Biochemist: The target is an EthD domain-containing protein from Bacteroidota.

Target sequence: MKTNFILLLLVISTFVTSCQKDTSLDKKGRVKVTILYPNSDGKTFDMDYYATKHMPMVADLMGDALKGLHIDTGISGRTPNDPIPYLAIGYLYFDSLEAYQEAFAPVAEKIVTDIPNYTNTQPVIQISEIVQ

Starting minibinder: GEEEIRKMLKEILKILWSIYVFLFDKLLEYEMKGSDSPDNKEIIKTIKKYIHIVAKMIMAVAEALK

Co-folded model of the target and the binder:
Amino acid sequence: MKTNFILLLLVISTFVTSCQKDTSLDKKGRVKVTILYPNSDGKTFDMDYYATKHMPMVADLMGDALKGLHIDTGISGRTPNDPIPYLAIGYLYFDSLEAYQEAFAPVAEKIVTDIPNYTNTQPVIQISEIVQ
Amino acid sequence: GEEEIRKMLKEILKILWSIYVFLFDKLLEYEMKGSDSPDNKEIIKTIKKYIHIVAKMIMAVAEALK
Repeated sequence: MKTNFILLLLVISTFVTSCQKDTSLDKKGRVKVTILYPNSDGKTFDMDYYATKHMPMVADLMGDALKGLHIDTGISGRTPNDPIPYLAIGYLYFDSLEAYQEAFAPVAEKIVTDIPNYTNTQPVIQISEIVQ
Repeated sequence: GEEEIRKMLKEILKILWSIYVFLFDKLLEYEMKGSDSPDNKEIIKTIKKYIHIVAKMIMAVAEALK
């Protein structure tokens, strides 16, 4: 009885480990698109809309080209009393620059025209290659 | 040769992408103004037209690179 339970747990654990190999976002050479929403006087950001409406729409439009998506909300600047430099940061992961460009080009208008629904700050975008 | 043509297509793609990003940033700029002025609506319509044209060119060059 206990032996069969242990074998079942080992099989489940092996399956989970194998699936996780295919979902690593931080592997060297992957492309990360970072969307920074600068904070300054009068700037606002609706995180609920961004997290529950905008970014799910982006993921749907990008399809299988999008390998991962993260959203950060600011805690502080460098010290606890420093204001956050960015109201929010989004991250989109792709296998290459070309994969990002091909996925974004046909859907860019839908993505851009939705931005005023959640913020009045102009995003700053950096496209980066993961080193480690 | 084929390698030289591929290099040319990659350079064309860089140019098209730069134009696309310029149009993209302009679209967002006008969308954020929130004005219903007829001039802003006409500018937005024009920008959207060119975005669609440049997107088709990007897709064509990307297809040629396969």

Structural biologist: All the structures and binding outcomes here are computed predictions, not measurements.

Biochemist: With the starting binder as the reference, what does Ala62→Ser do?

Structural biologist: It ranks about level, so the reference stays. Both small side chains touch target Glu102 from the binder's second helix, and the added hydroxyl brings no apparent benefit.

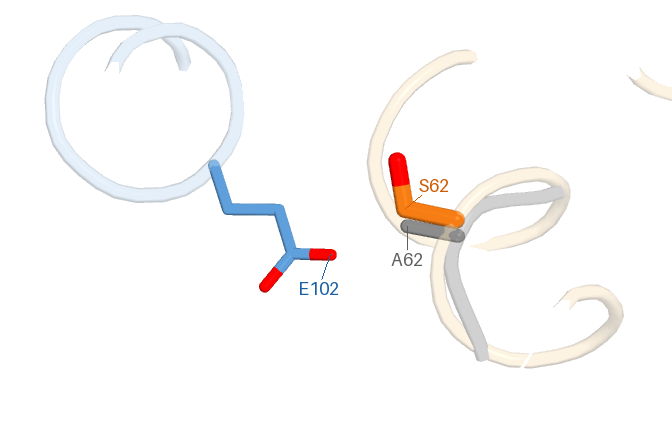
Ala62→Ser beside target Glu102, with the old side chain gray, the new one orange and target residues blue. Only one of the repeated predictions is pictured each time, with dashes for its possible hydrogen bonds; the description keeps to bonds found in a majority of the models.

Biochemist: What about Met32→Asn, in the first helix?

Structural biologist: That candidate ranks lower. Methionine rests against target loop residues Asn120 and Thr121, whereas the shorter, polar asparagine finds no stable partner. Binder Leu27 and Leu28 also lose contacts.

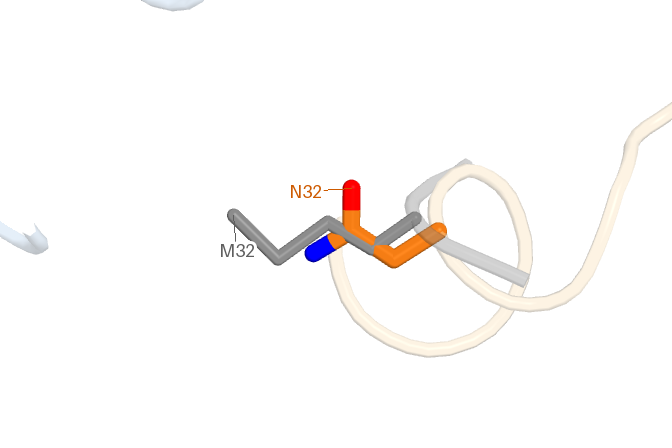
Met32→Asn, with the old binder overlaid on the new pose and no target residue near enough to draw.

Biochemist: And Ala62→Leu?

Structural biologist: It comes out far ahead in the prediction and becomes the reference. Alanine reaches only target Glu102, while leucine also meets Glu98 and Gln101. These polar residues have hydrocarbon stems, which the larger nonpolar side chain probably covers.

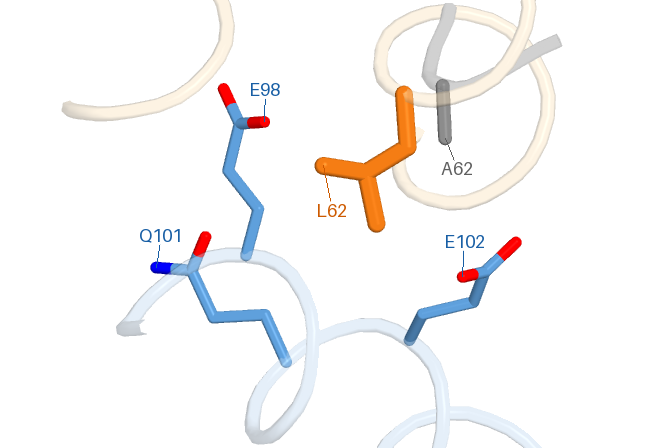
Ala62→Leu with target Glu98, Gln101 and Glu102.

Biochemist: How does Met32→Gln fare?

Structural biologist: It underperforms in silico. Glutamine touches target Pro116 and Asn120 and hydrogen-bonds to the backbone of Thr119 and Thr121, but some packing elsewhere disappears. The new bonds may not repay the cost of taking an amide out of water.

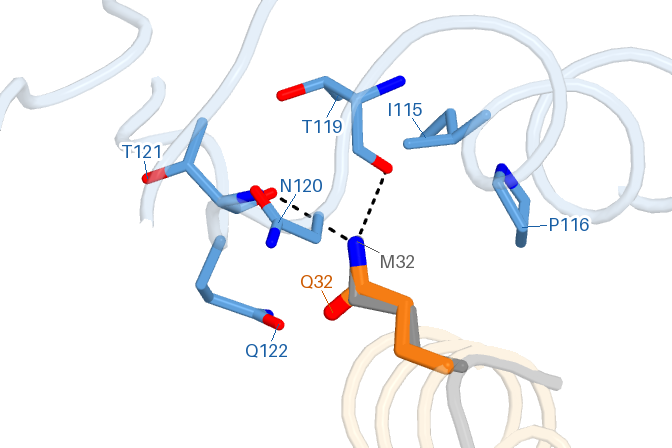
Met32→Gln with target Pro116, Thr119, Asn120 and Thr121.

Biochemist: What happens with Trp17→Ser, in the first helix?

Structural biologist: It is far less likely to bind, by the model. Tryptophan lies against target Tyr100, Gln101 and Phe104. Serine offers only a hydrogen bond to Gln101, apparently a poor exchange for a broad ring against aromatic neighbours.

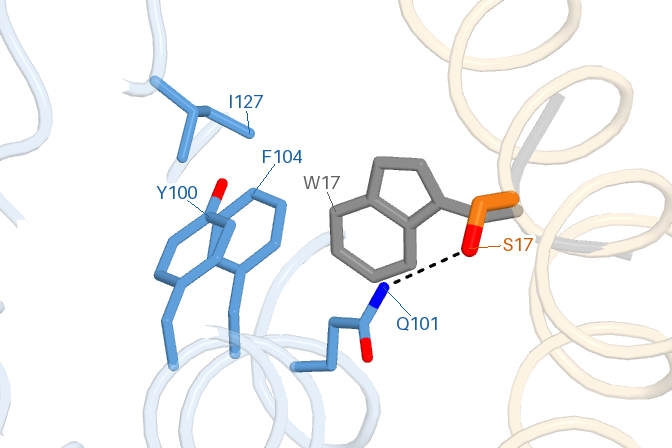
Trp17→Ser with target Tyr100, Gln101, Phe104 and Ile127.

Biochemist: And Leu27→Val, further along that helix?

Structural biologist: It ranks far lower. Leucine sits against target Val112, while the shorter valine only grazes Thr113. Lost reach and valine's weaker helix preference may contribute, though the contacts hardly explain so large a drop.

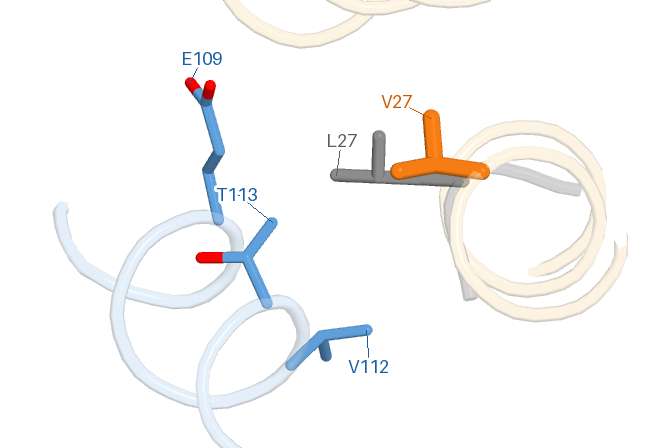
Leu27→Val with target Glu109, Val112 and Thr113.

Biochemist: What does Trp17→Gln give?

Structural biologist: A much poorer predicted binder. Glutamine keeps target Gln101 but misses Tyr100 and Phe104, and binder Tyr20 also parts from target Phe104. The aromatic patch seems to need more cover than a slender amide provides.

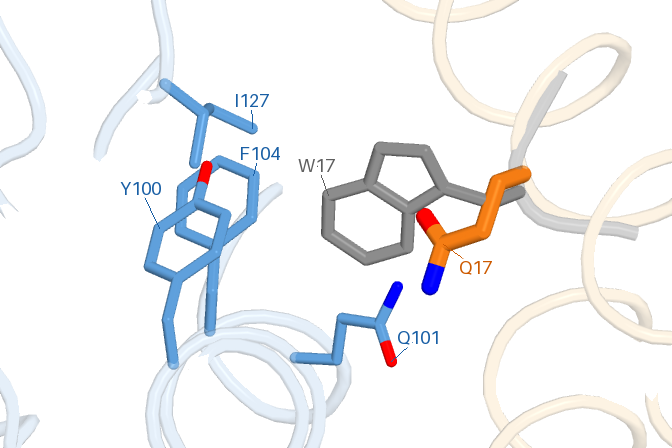
Trp17→Gln with target Tyr100, Gln101, Phe104 and Ile127.

Biochemist: How about Leu28→Met, also in the first helix?

Structural biologist: It comes out far behind in the prediction. Leucine nestles among target Val112, Ile115, Pro116, Gln122 and Pro123, and methionine loses Ile115 and Pro116. Binder Tyr20 and Phe24 also lose target Phe104. Both side chains are nonpolar, so shape probably matters here.

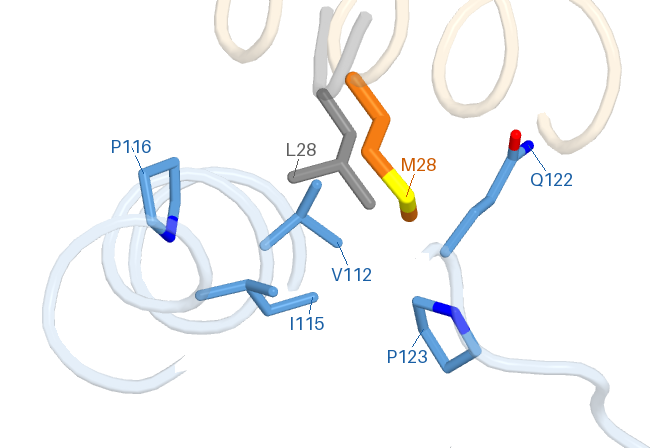
Leu28→Met with target Val112, Ile115, Pro116, Gln122 and Pro123.

Biochemist: And the swap Met32→Ile?

Structural biologist: It ranks lower. Isoleucine keeps target Asn120 but loses Thr121, and binder Leu27 and Leu28 come away from target Val112. Being nonpolar seems insufficient, and methionine's long, flexible chain may fit this loop better.

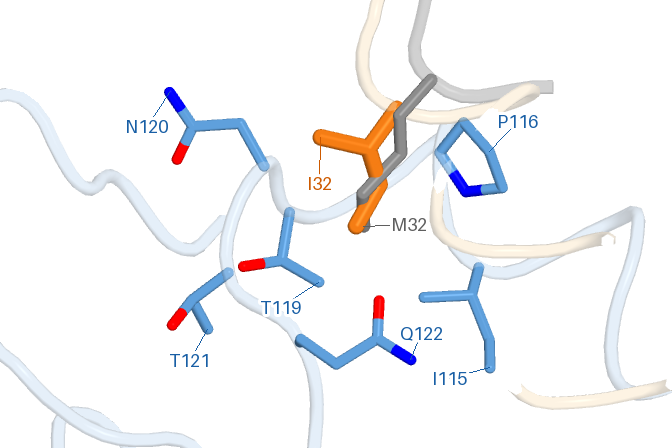
Met32→Ile with target Thr119, Asn120, Thr121 and their neighbours.

Biochemist: What about Phe24→Ile, in the first helix?

Structural biologist: This candidate outperforms the reference in silico and replaces it, keeping binder Leu62. Isoleucine gives up target Phe104 but retains Ala108 and Val112, while binder Leu27 gains target Thr113. A smaller side chain may let the helix settle more comfortably, though the contacts don't establish that.

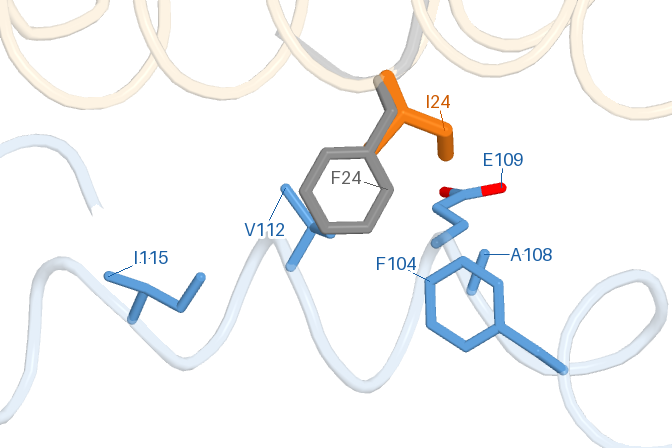
Phe24→Ile with target Phe104, Ala108, Val112 and their neighbours.

Biochemist: On that background, what does Trp17→Gln do?

Structural biologist: It is less likely to bind, by the model. Glutamine again touches only target Gln101, giving up Tyr100 and Phe104. The penalty is milder than before, but the ring still appears important.

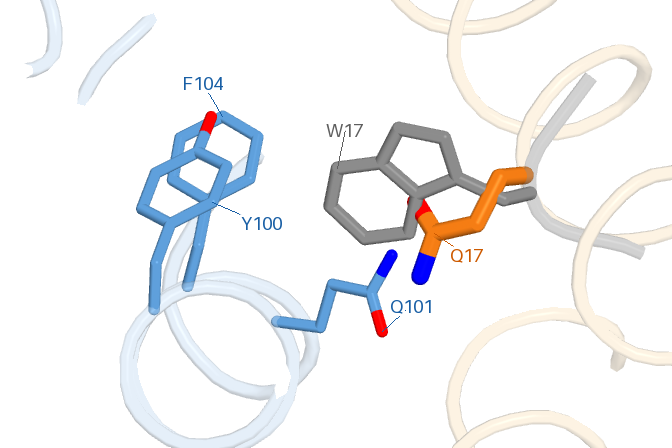
Trp17→Gln with target Tyr100, Gln101 and Phe104.

Biochemist: And Met59→Leu, in the second helix?

Structural biologist: The prediction is essentially unchanged, so methionine stays. Leucine keeps target Glu102 and Pro106 and adds Ala105. Binder Glu63 also comes near target Glu102, and their like charges might offset any gain.

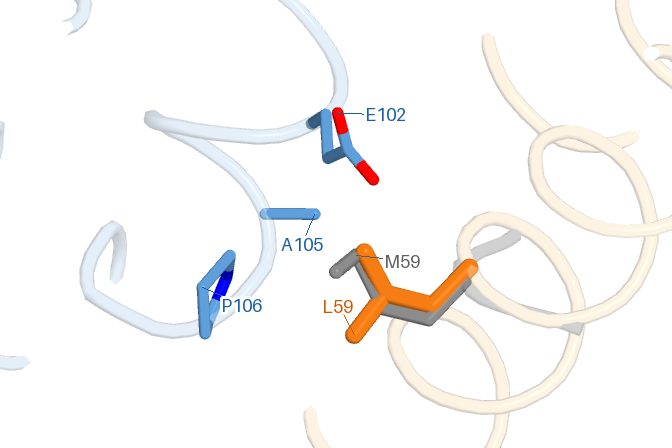
Met59→Leu with target Glu102, Ala105 and Pro106.

Biochemist: How does Trp17→Leu compare?

Structural biologist: It ranks far lower. Leucine touches target Gln101 without reaching Tyr100 or Phe104, and binder Leu62 loses target Glu98. This suggests that tryptophan's size and flat shape matter beyond its nonpolar character.

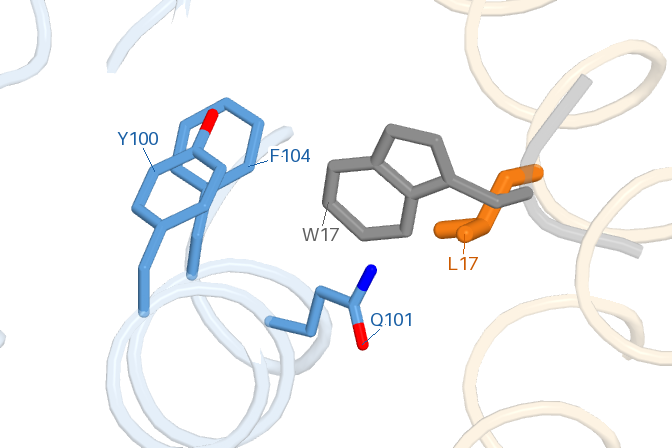
Trp17→Leu with target Tyr100, Gln101 and Phe104.

Biochemist: What about Leu28→Val?

Structural biologist: It roughly ties in silico and isn't carried forward. Valine holds target Val112, Ile115 and Gln122 but loses Pro116 and Pro123. New contacts from binder Asp25 and Met32 to the target loop may compensate. Unlike methionine at this position, valine is branched and keeps target Ile115.

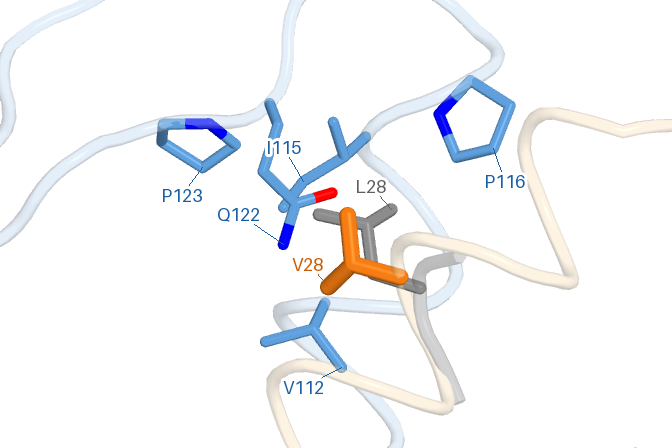
Leu28→Val with target Val112, Ile115, Pro116, Gln122 and Pro123.

Biochemist: And Tyr20→Phe, in the first helix?

Structural biologist: It is a better predicted binder and becomes the reference. The ring still lies against target Phe104, Ala105 and Ala108, although the hydrogen bond to Ala105's backbone is gone. Perhaps burying the hydroxyl on this nonpolar patch costs more than its bond returns.

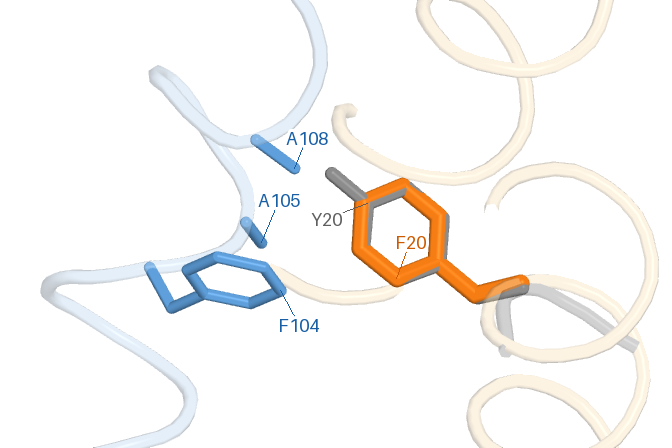
Tyr20→Phe with target Phe104, Ala105 and Ala108.

Biochemist: What does Phe20→Leu do from there?

Structural biologist: It ranks about the same, so phenylalanine stays. Leucine keeps only target Ala105, but binder Ile24 picks up target Phe104 and binder Ile58 reaches target Ala105. These neighbours may make up for the missing ring.

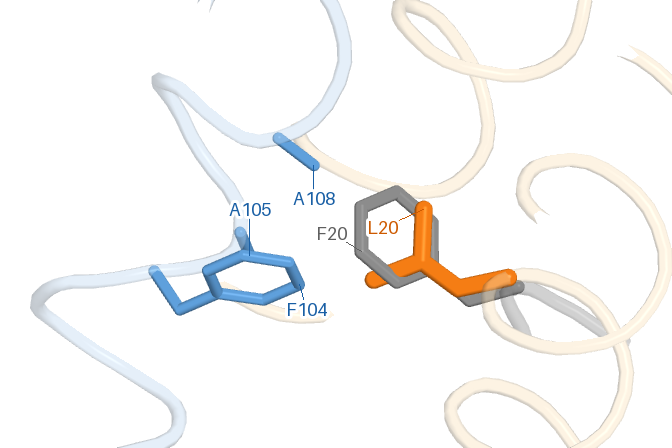
Phe20→Leu with target Phe104, Ala105 and Ala108.

Biochemist: And Leu62→Asn?

Structural biologist: It comes out behind in the prediction. Asparagine keeps target Glu102 but loses Glu98 and Gln101, and binder Met59 leaves target Pro106. Since asparagine is close to leucine in shape, nonpolar surface is probably what this spot favors.

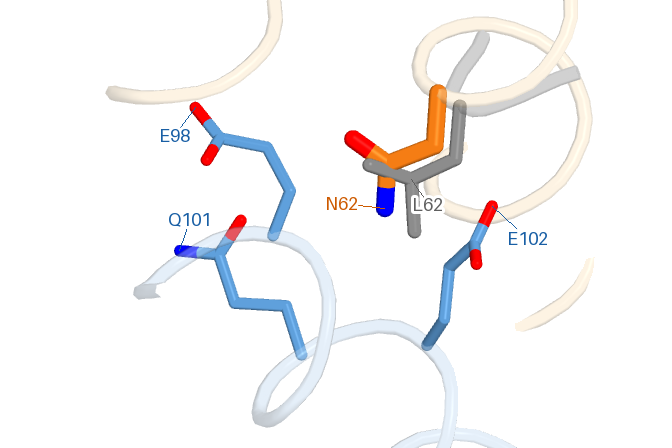
Leu62→Asn with target Glu98, Gln101 and Glu102.

Biochemist: Which candidate is best overall?

Structural biologist: The one carrying Tyr20→Phe + Phe24→Ile + Ala62→Leu. It is a far better predicted binder than the start, and its interface is modelled with confidence.

Its sequence: GEEEIRKMLKEILKILWSIFVFLIDKLLEYEMKGSDSPDNKEIIKTIKKYIHIVAKMIMAVLEALK

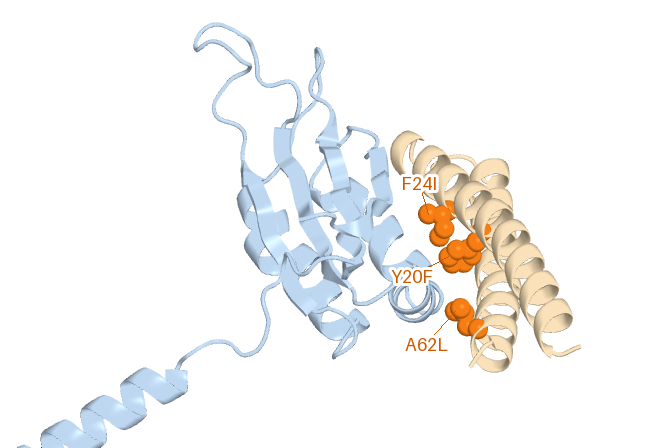
The whole final complex, with the target pale blue, the binder pale orange and side chains that differ from the start as orange spheres.

Biochemist: So what does this target want from a binder?

Structural biologist: The predictions favor well-fitted nonpolar side chains along the binder's first helix. They prefer Trp17 over target Tyr100 and Phe104, phenylalanine or leucine at binder position 20, and isoleucine over phenylalanine at 24. Further along, they favor leucine at 27, leucine or valine at 28 against target Ile115, and methionine at 32 beside the target loop.

On the second helix, they favor leucine at 62 across target Glu98, Gln101 and Glu102, and accept methionine or leucine at 59. Binder Lys48 and His52 make a salt bridge and a hydrogen bond, respectively, with target Glu109, though no swap tests their worth.

The predictions argue against shrinking binder Trp17 or Leu27, putting methionine at 28 or isoleucine at 32, and placing amides at 32 or 62. In these candidates, an added hydrogen bond is no dependable substitute for close nonpolar packing.